# Side-chain replacements in a minibinder against an EGF-like domain-containing protein

The target was an EGF-like domain-containing protein from Amniota.

Target sequence: MLPLFFFFFFFPSRCLCTAGWTGPDCSEDINECDSEPCLNGATCYESVKQGQFVCICPPFYTGDFCHQRFSPCELPYNPCINNSTCLAQADGNPMCICKTGYEGTYCEVNSDECISHPCQNEGLCVDGVNSYRCSCQHGFTGTLCEMEINECLSRPCKNNGTCVDLINRFICNCAPGYYGSLCEIDINECETLPCLNGGSCINRLGGYQCFCSPGFTGIVHSLPQWGGLFHGF

Starting binder sequence: SIDSLLEMLKDDKISEDEKIEVVDILFEIVPKIEKVNPKDYFEFRKVLIEMIKKKLKKELIEKMIKLINVYNEKLIKQ

All structures and binding effects here were model predictions, and experiments might show something different.

1. Once p.Lys39Arg and p.Asn72Asp were in the sequence, predicted affinity was higher. On binder helix 3, Arg39 kept the lysine's contact with target Tyr106 and also reached target Pro79. On helix 4, Asp72 preserved the hydrogen bonds to target Thr62 and Tyr77 and added packing against that tyrosine. A carboxylate is a good acceptor for such hydroxyl groups, but either replacement could have supplied the gain. This variant became the baseline.

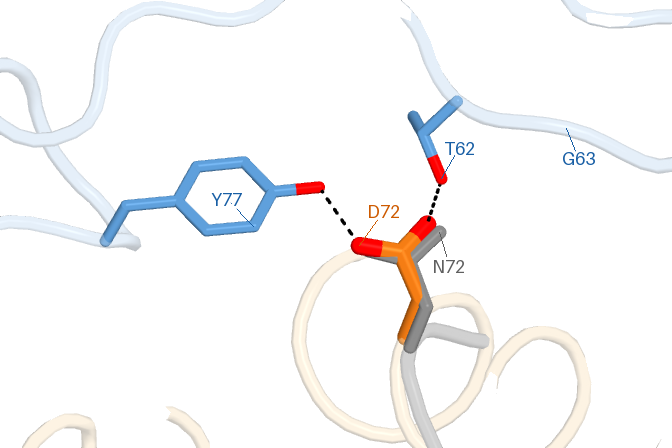
Close-up of p.Asn72Asp, with the old side chain in gray, the new one in orange, and target Thr62, Gly63 and Tyr77 in blue. Each close-up shows one of several predicted models, with close polar atoms joined by dashes; a bond that most other predictions lack is treated as absent in the text.

2. If tested, the variant with p.Phe42Pro, p.Glu59Ser and p.Glu62Arg was expected to come out far behind the baseline. Binder Phe42 had rested against target Pro72, Tyr77, Pro79 and Pro94. Binder Glu62 had hydrogen-bonded to target Ser47 and the Val48 backbone, while binder Glu59 only grazed Val48. The variant could not be placed reliably, so its contacts were unknown. Putting proline in a helix and reversing the charge at position 62 were both plausible causes.

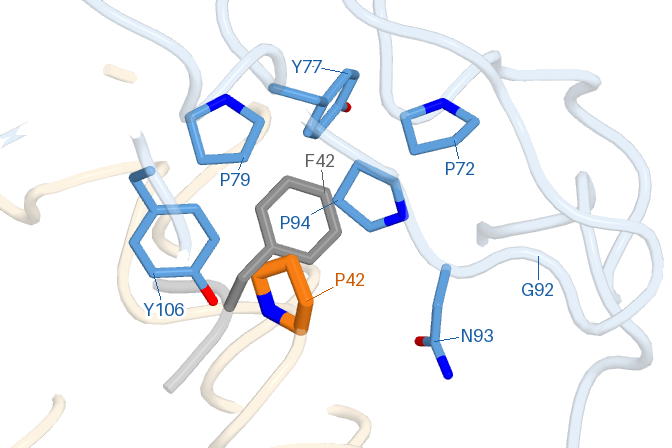
Close-up of p.Phe42Pro with target Pro72, Tyr77, Pro79 and Pro94.

3. Carrying p.Arg45Phe, p.Lys46Met and p.Lys66Met, the binder formed a far weaker modelled interaction than the baseline did. Binder Phe45 lost the arginine's hydrogen bond to target Asn93, and Met46 gave up the lysine's marginal contacts. Binder Met66 still lay against target Val54 but made no hydrogen bond to target Gln52. Packing at binder Asp72 and Ile76 also diminished. Removing polar groups may have been costly, although no single replacement could be blamed.

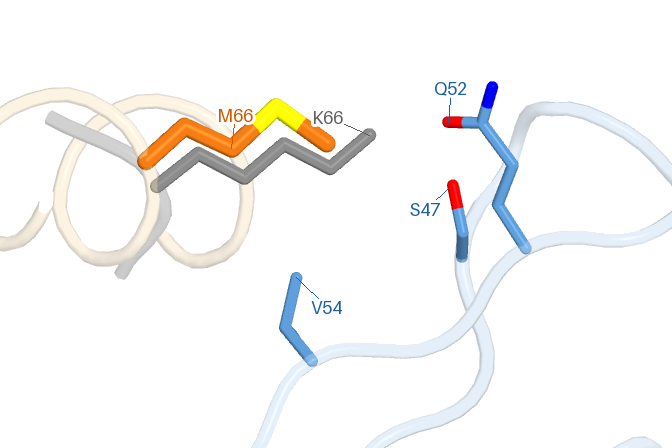
Close-up of p.Lys66Met with target Ser47, Gln52 and Val54.

4. The computed verdict on p.Lys58Leu with p.Glu62Asp was a large reduction in affinity. On helix 4, binder Lys58 had lain along target Tyr45 and Val48 and hydrogen-bonded to the target's Glu46 backbone. Leucine, which has no side-chain donor, merely brushed Val48. Binder Asp62 kept the hydrogen bond to target Ser47 and the contact with Val54, but missed the Val48 backbone. Aspartate is one methylene shorter than glutamate, so reach may have mattered even with the charge conserved.

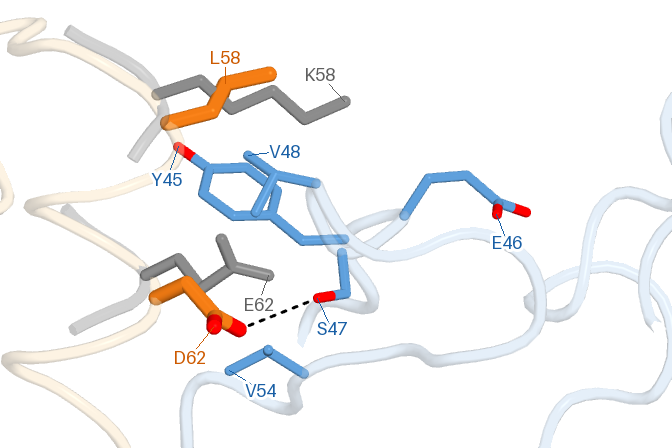
Close-up of p.Lys58Leu and p.Glu62Asp with target Tyr45, Glu46, Ser47, Val48 and Val54.

5. Introduced together, p.Phe42Ile and p.Leu75Ile were a setback for predicted binding. Binder Ile42 touched target Pro79 and Pro94 but no longer Pro72 or Tyr77, suggesting that a compact branched side chain could not span the patch as a ring did. On helix 4, Ile75 retained the leucine's contacts with target Pro76 and Tyr77. Elsewhere, binder Asp72 lost its hold on target Tyr77, and binder Lys66 its hydrogen bond to target Gln52.

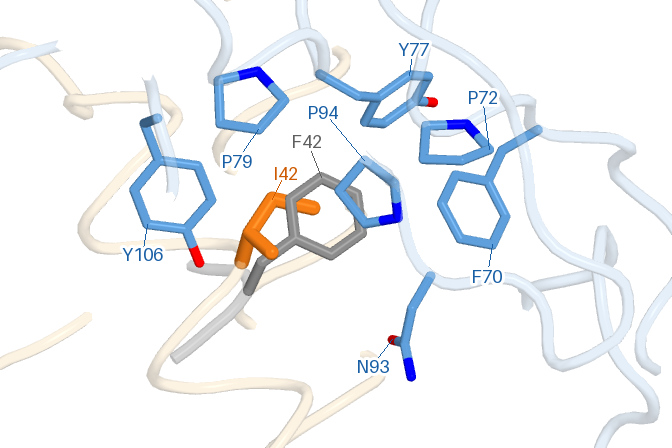
Close-up of p.Phe42Ile with target Phe70, Pro72, Tyr77, Pro79 and Pro94.

6. Judged against the baseline, the variant with p.Phe42Leu and p.Asp72Asn had a looser predicted hold on the target. Binder Leu42 kept target Pro79 and picked up Phe70, but lost Pro72, Tyr77 and Pro94. The restored binder Asn72 engaged target Tyr77 but not Thr62. Aromatic rings stack well against prolines, so losing the ring probably hurt, though the reversion at position 72 could also have contributed.

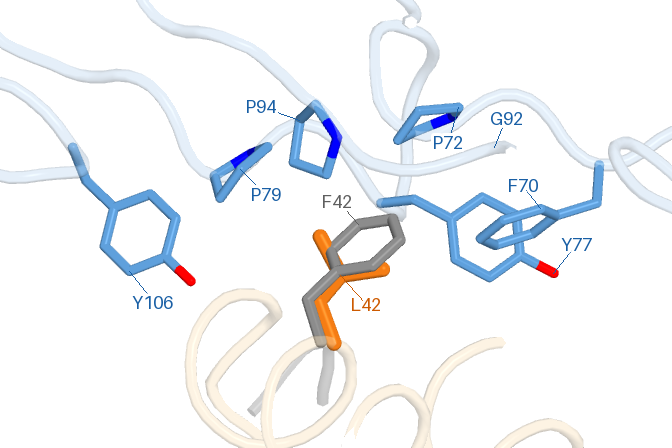
Close-up of p.Phe42Leu with target Phe70, Pro72, Tyr77, Pro79 and Pro94.

7. Once p.Arg39Asp, p.Arg45Lys and p.Asp72Glu were in place, computed affinity was far lower. The binder moved to a different part of the target. Its Asp39 grazed target Pro224, its Lys45 hydrogen-bonded to the target's Cys172 backbone, and its Glu72 met target Tyr179 and the Gly180 backbone. These contacts apparently did not compensate for leaving target Thr62, Tyr77, Pro79, Asn93 and Tyr106. Which replacement drove the move was unclear.

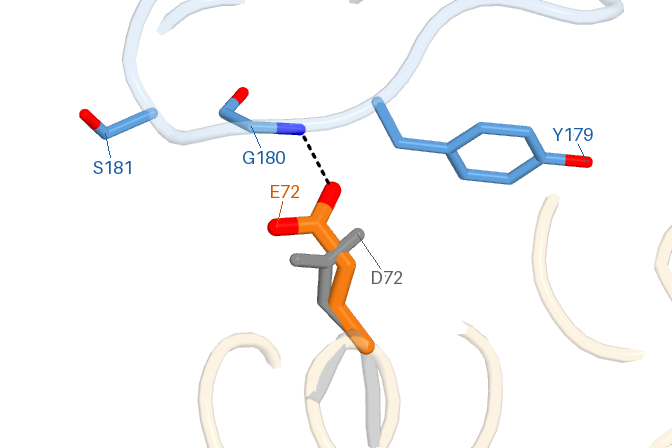
Close-up of p.Asp72Glu with target Tyr179, Gly180 and Ser181, the old binder laid onto the new pose.

8. In a test, p.Lys46Arg with p.Asn69Asp would have been expected to fall far behind the baseline. Binder Lys46 had only skimmed target Asn93, Thr105 and Tyr106, and binder Asn69 had sat lightly beside target Thr62, Gly63 and Asp64. No dependable bound arrangement emerged for the variant. Repulsion between the new aspartate and target Asp64 was one possibility, but the faint earlier contacts did not explain so large a loss.

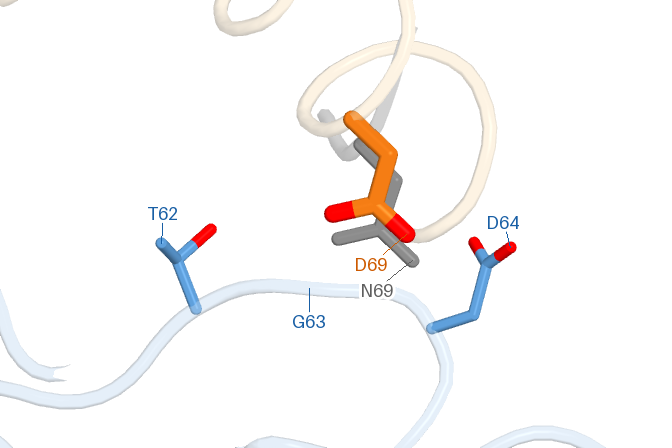
Close-up of p.Asn69Asp with target Thr62, Gly63 and Asp64.

9. Carrying p.Lys58Asp alone, the binder formed a weaker predicted interaction than the baseline did. The aspartate lost target Tyr45 and the hydrogen bond to the Glu46 backbone, and scarcely reached Val48. Lysine probably suited this site because its long hydrocarbon stem could lie against the ring while its amine remained free to donate a hydrogen bond. Farther away, binder Glu73 came close to the like-charged target Asp64, and binder Lys66 left target Val54.

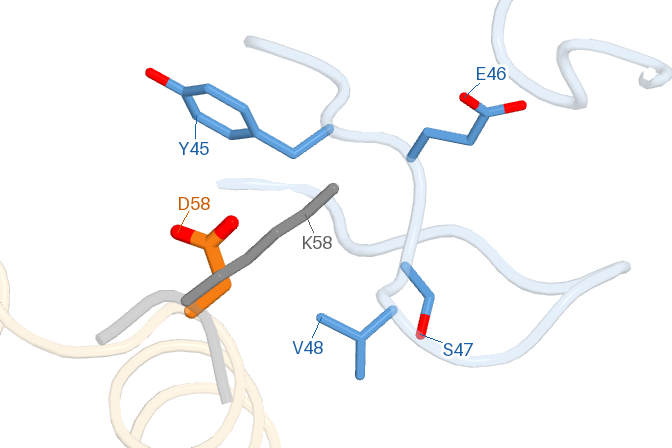
Close-up of p.Lys58Asp with target Tyr45, Glu46, Ser47 and Val48.

10. The combination of p.Pro38Ala, p.Tyr41Glu and p.Glu43Asp was predicted to be strongly affinity-reducing. On binder helix 3, Pro38 had nestled against target Tyr77 and Pro79, Tyr41 had leaned on target Tyr77, and Glu43 had hydrogen-bonded to target Tyr106. The new complex was too uncertain for its contacts to be read. Removing two rings beside Tyr77 and shortening the acid could each have contributed. The first variant remained the baseline.

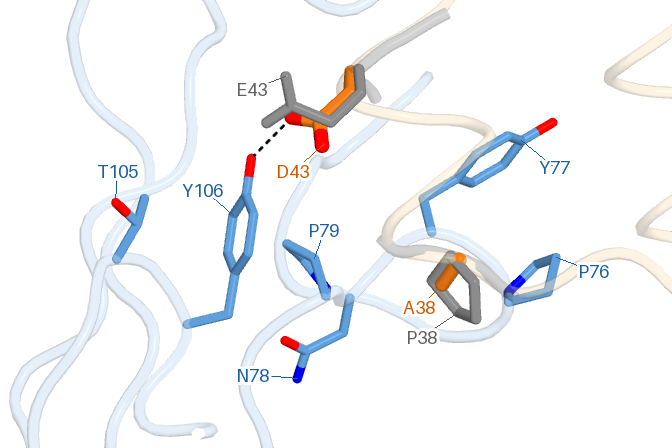
Close-up of p.Pro38Ala and p.Glu43Asp with target Tyr77, Asn78, Pro79 and Tyr106.

11. Introduced into a binder loop, p.Ile52Asp was an improvement for predicted binding. Neither side chain made steady contact with the target, so the effect was presumably indirect. Binder Tyr41 gained a hydrogen bond to target Thr62 and packing against Phe70, and binder Arg45 bonded to the target's Tyr61 backbone. In exchange, binder Lys58 and Lys66 lost their hydrogen bonds, and binder Leu75 left target Pro76. The altered loop may have changed how the helices were seated. This variant became the baseline.

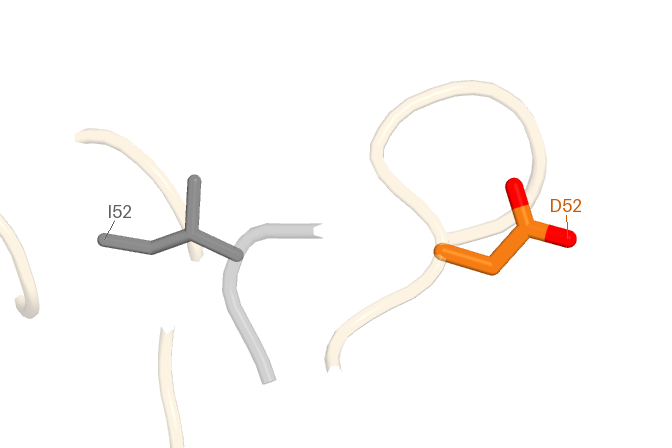
Close-up of p.Ile52Asp, the old binder laid onto the new pose, with no target residue near enough to be drawn.

12. Judged against this baseline, the p.Phe42Trp variant's modelled hold was neither noticeably firmer nor looser. Like phenylalanine, tryptophan covered target Phe70, Pro72, Pro79 and Pro94, but it traded packing against Tyr77 for a hydrogen bond to that residue's backbone. Binder Lys58 and Leu75 recovered contacts while Tyr41 and Arg45 lost some. The patch seemed to accept either aromatic side chain, and the baseline kept Phe42.

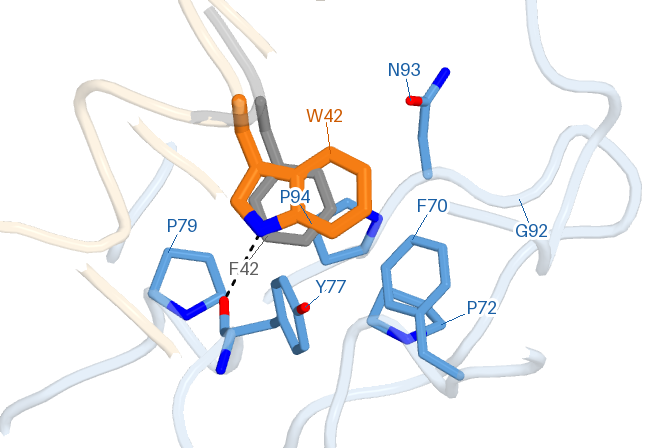
Close-up of p.Phe42Trp with target Phe70, Pro72, Tyr77, Pro79 and Pro94.

13. With p.Lys66Met as the only replacement, predicted affinity was about unchanged. In this baseline, binder Lys66 lay against target Val54 without bonding to Gln52, so methionine, which only grazed Val54, perhaps had little to lose. This suggested that the replacements at binder positions 45 and 46 mattered more in the third variant, although the baselines differed. The methionine was not retained.

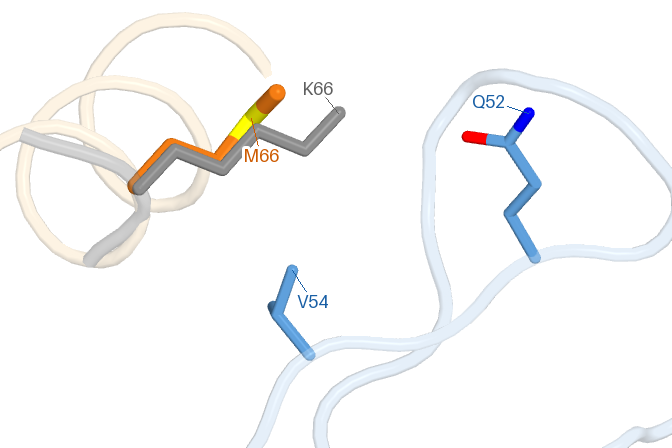
Close-up of p.Lys66Met with target Gln52 and Val54.

14. If tested, p.Tyr41Leu with p.Arg45Tyr was expected to come out far behind the baseline. Binder Leu41 still touched target Tyr77, but lost Phe70 and had no hydroxyl to offer Thr62. The new binder Tyr45 only brushed target Tyr61 and Thr62, without the arginine's backbone hydrogen bond or its contact with target Phe70. A new hydrogen bond from binder Asp52 to target Tyr45 was apparently insufficient compensation. Both original side chains had combined packing with hydrogen bonding, which probably made the pair hard to replace.

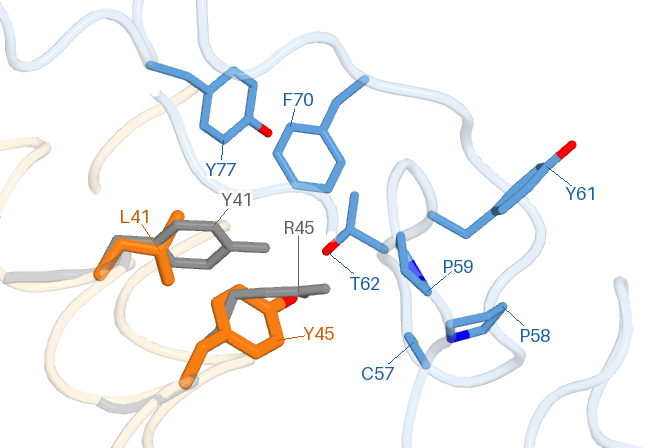
Close-up of p.Tyr41Leu and p.Arg45Tyr with target Pro58, Tyr61, Thr62, Phe70 and Tyr77.

15. Carrying p.Ile65Val, p.Lys66Arg and p.Ile76Lys on helix 4, the binder formed a stronger predicted interaction than the baseline did. Binder Val65 kept target Val54 but lost Ile56. Binder Arg66 stayed against Val54 and restored a hydrogen bond to target Gln52, while binder Lys76 turned a glancing contact with target Gln68 into a hydrogen bond. Binder Glu73 also no longer sat close to target Asp64. Long donors reaching the glutamines offered a plausible explanation, although no replacement was isolated. All three were kept.

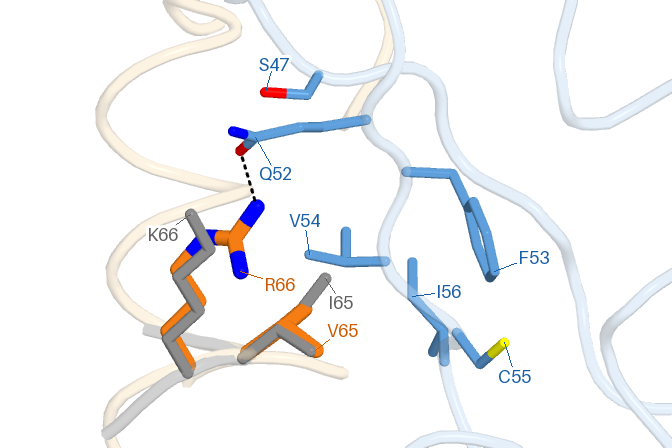
Close-up of p.Ile65Val and p.Lys66Arg with target Gln52, Val54 and Ile56.

This last variant was the best overall, with predicted binding far better than that of the starting design. It carried p.Lys39Arg, p.Ile52Asp, p.Ile65Val, p.Lys66Arg, p.Asn72Asp and p.Ile76Lys.

Final binder sequence: SIDSLLEMLKDDKISEDEKIEVVDILFEIVPKIEKVNPRDYFEFRKVLIEMDKKKLKKELIEKMVRLINVYDEKLKKQ

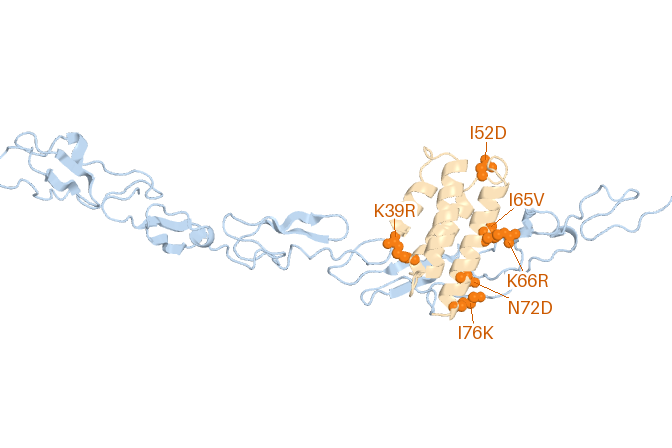
The whole final complex, with the target in pale blue, the binder in pale orange, and side chains that differ from the start as orange spheres.

On binder helix 3, the predictions favored an aromatic residue at position 42, either phenylalanine or tryptophan, over the target's proline-rich patch around Tyr77. Beside it, they favored binder Pro38 for packing, along with side chains that could both pack and hydrogen-bond: Tyr41 toward target Thr62 and Phe70, Glu43 toward target Tyr106, and Arg45 toward target Phe70 and the Pro58 and Tyr61 backbones.

On helix 4, they favored a long Lys58 against target Tyr45, a full-length Glu62 at target Ser47 and Val48, and a branched hydrophobic residue at position 65 against target Val54. Binder Arg39 and Asp72 were favored as a pair, and the donors Arg66 and Lys76 in company with Val65. Loop Asp52 helped predicted binding without any steady contact of its own.

The predictions argued against aspartate at binder position 58. With less certainty, because these replacements came in groups, they also disfavored proline or aliphatic residues at 42, aromatic residues at 45, loss of the tyrosine at 41, shortened acids at 43 and 62, and a new negative charge facing target Asp64.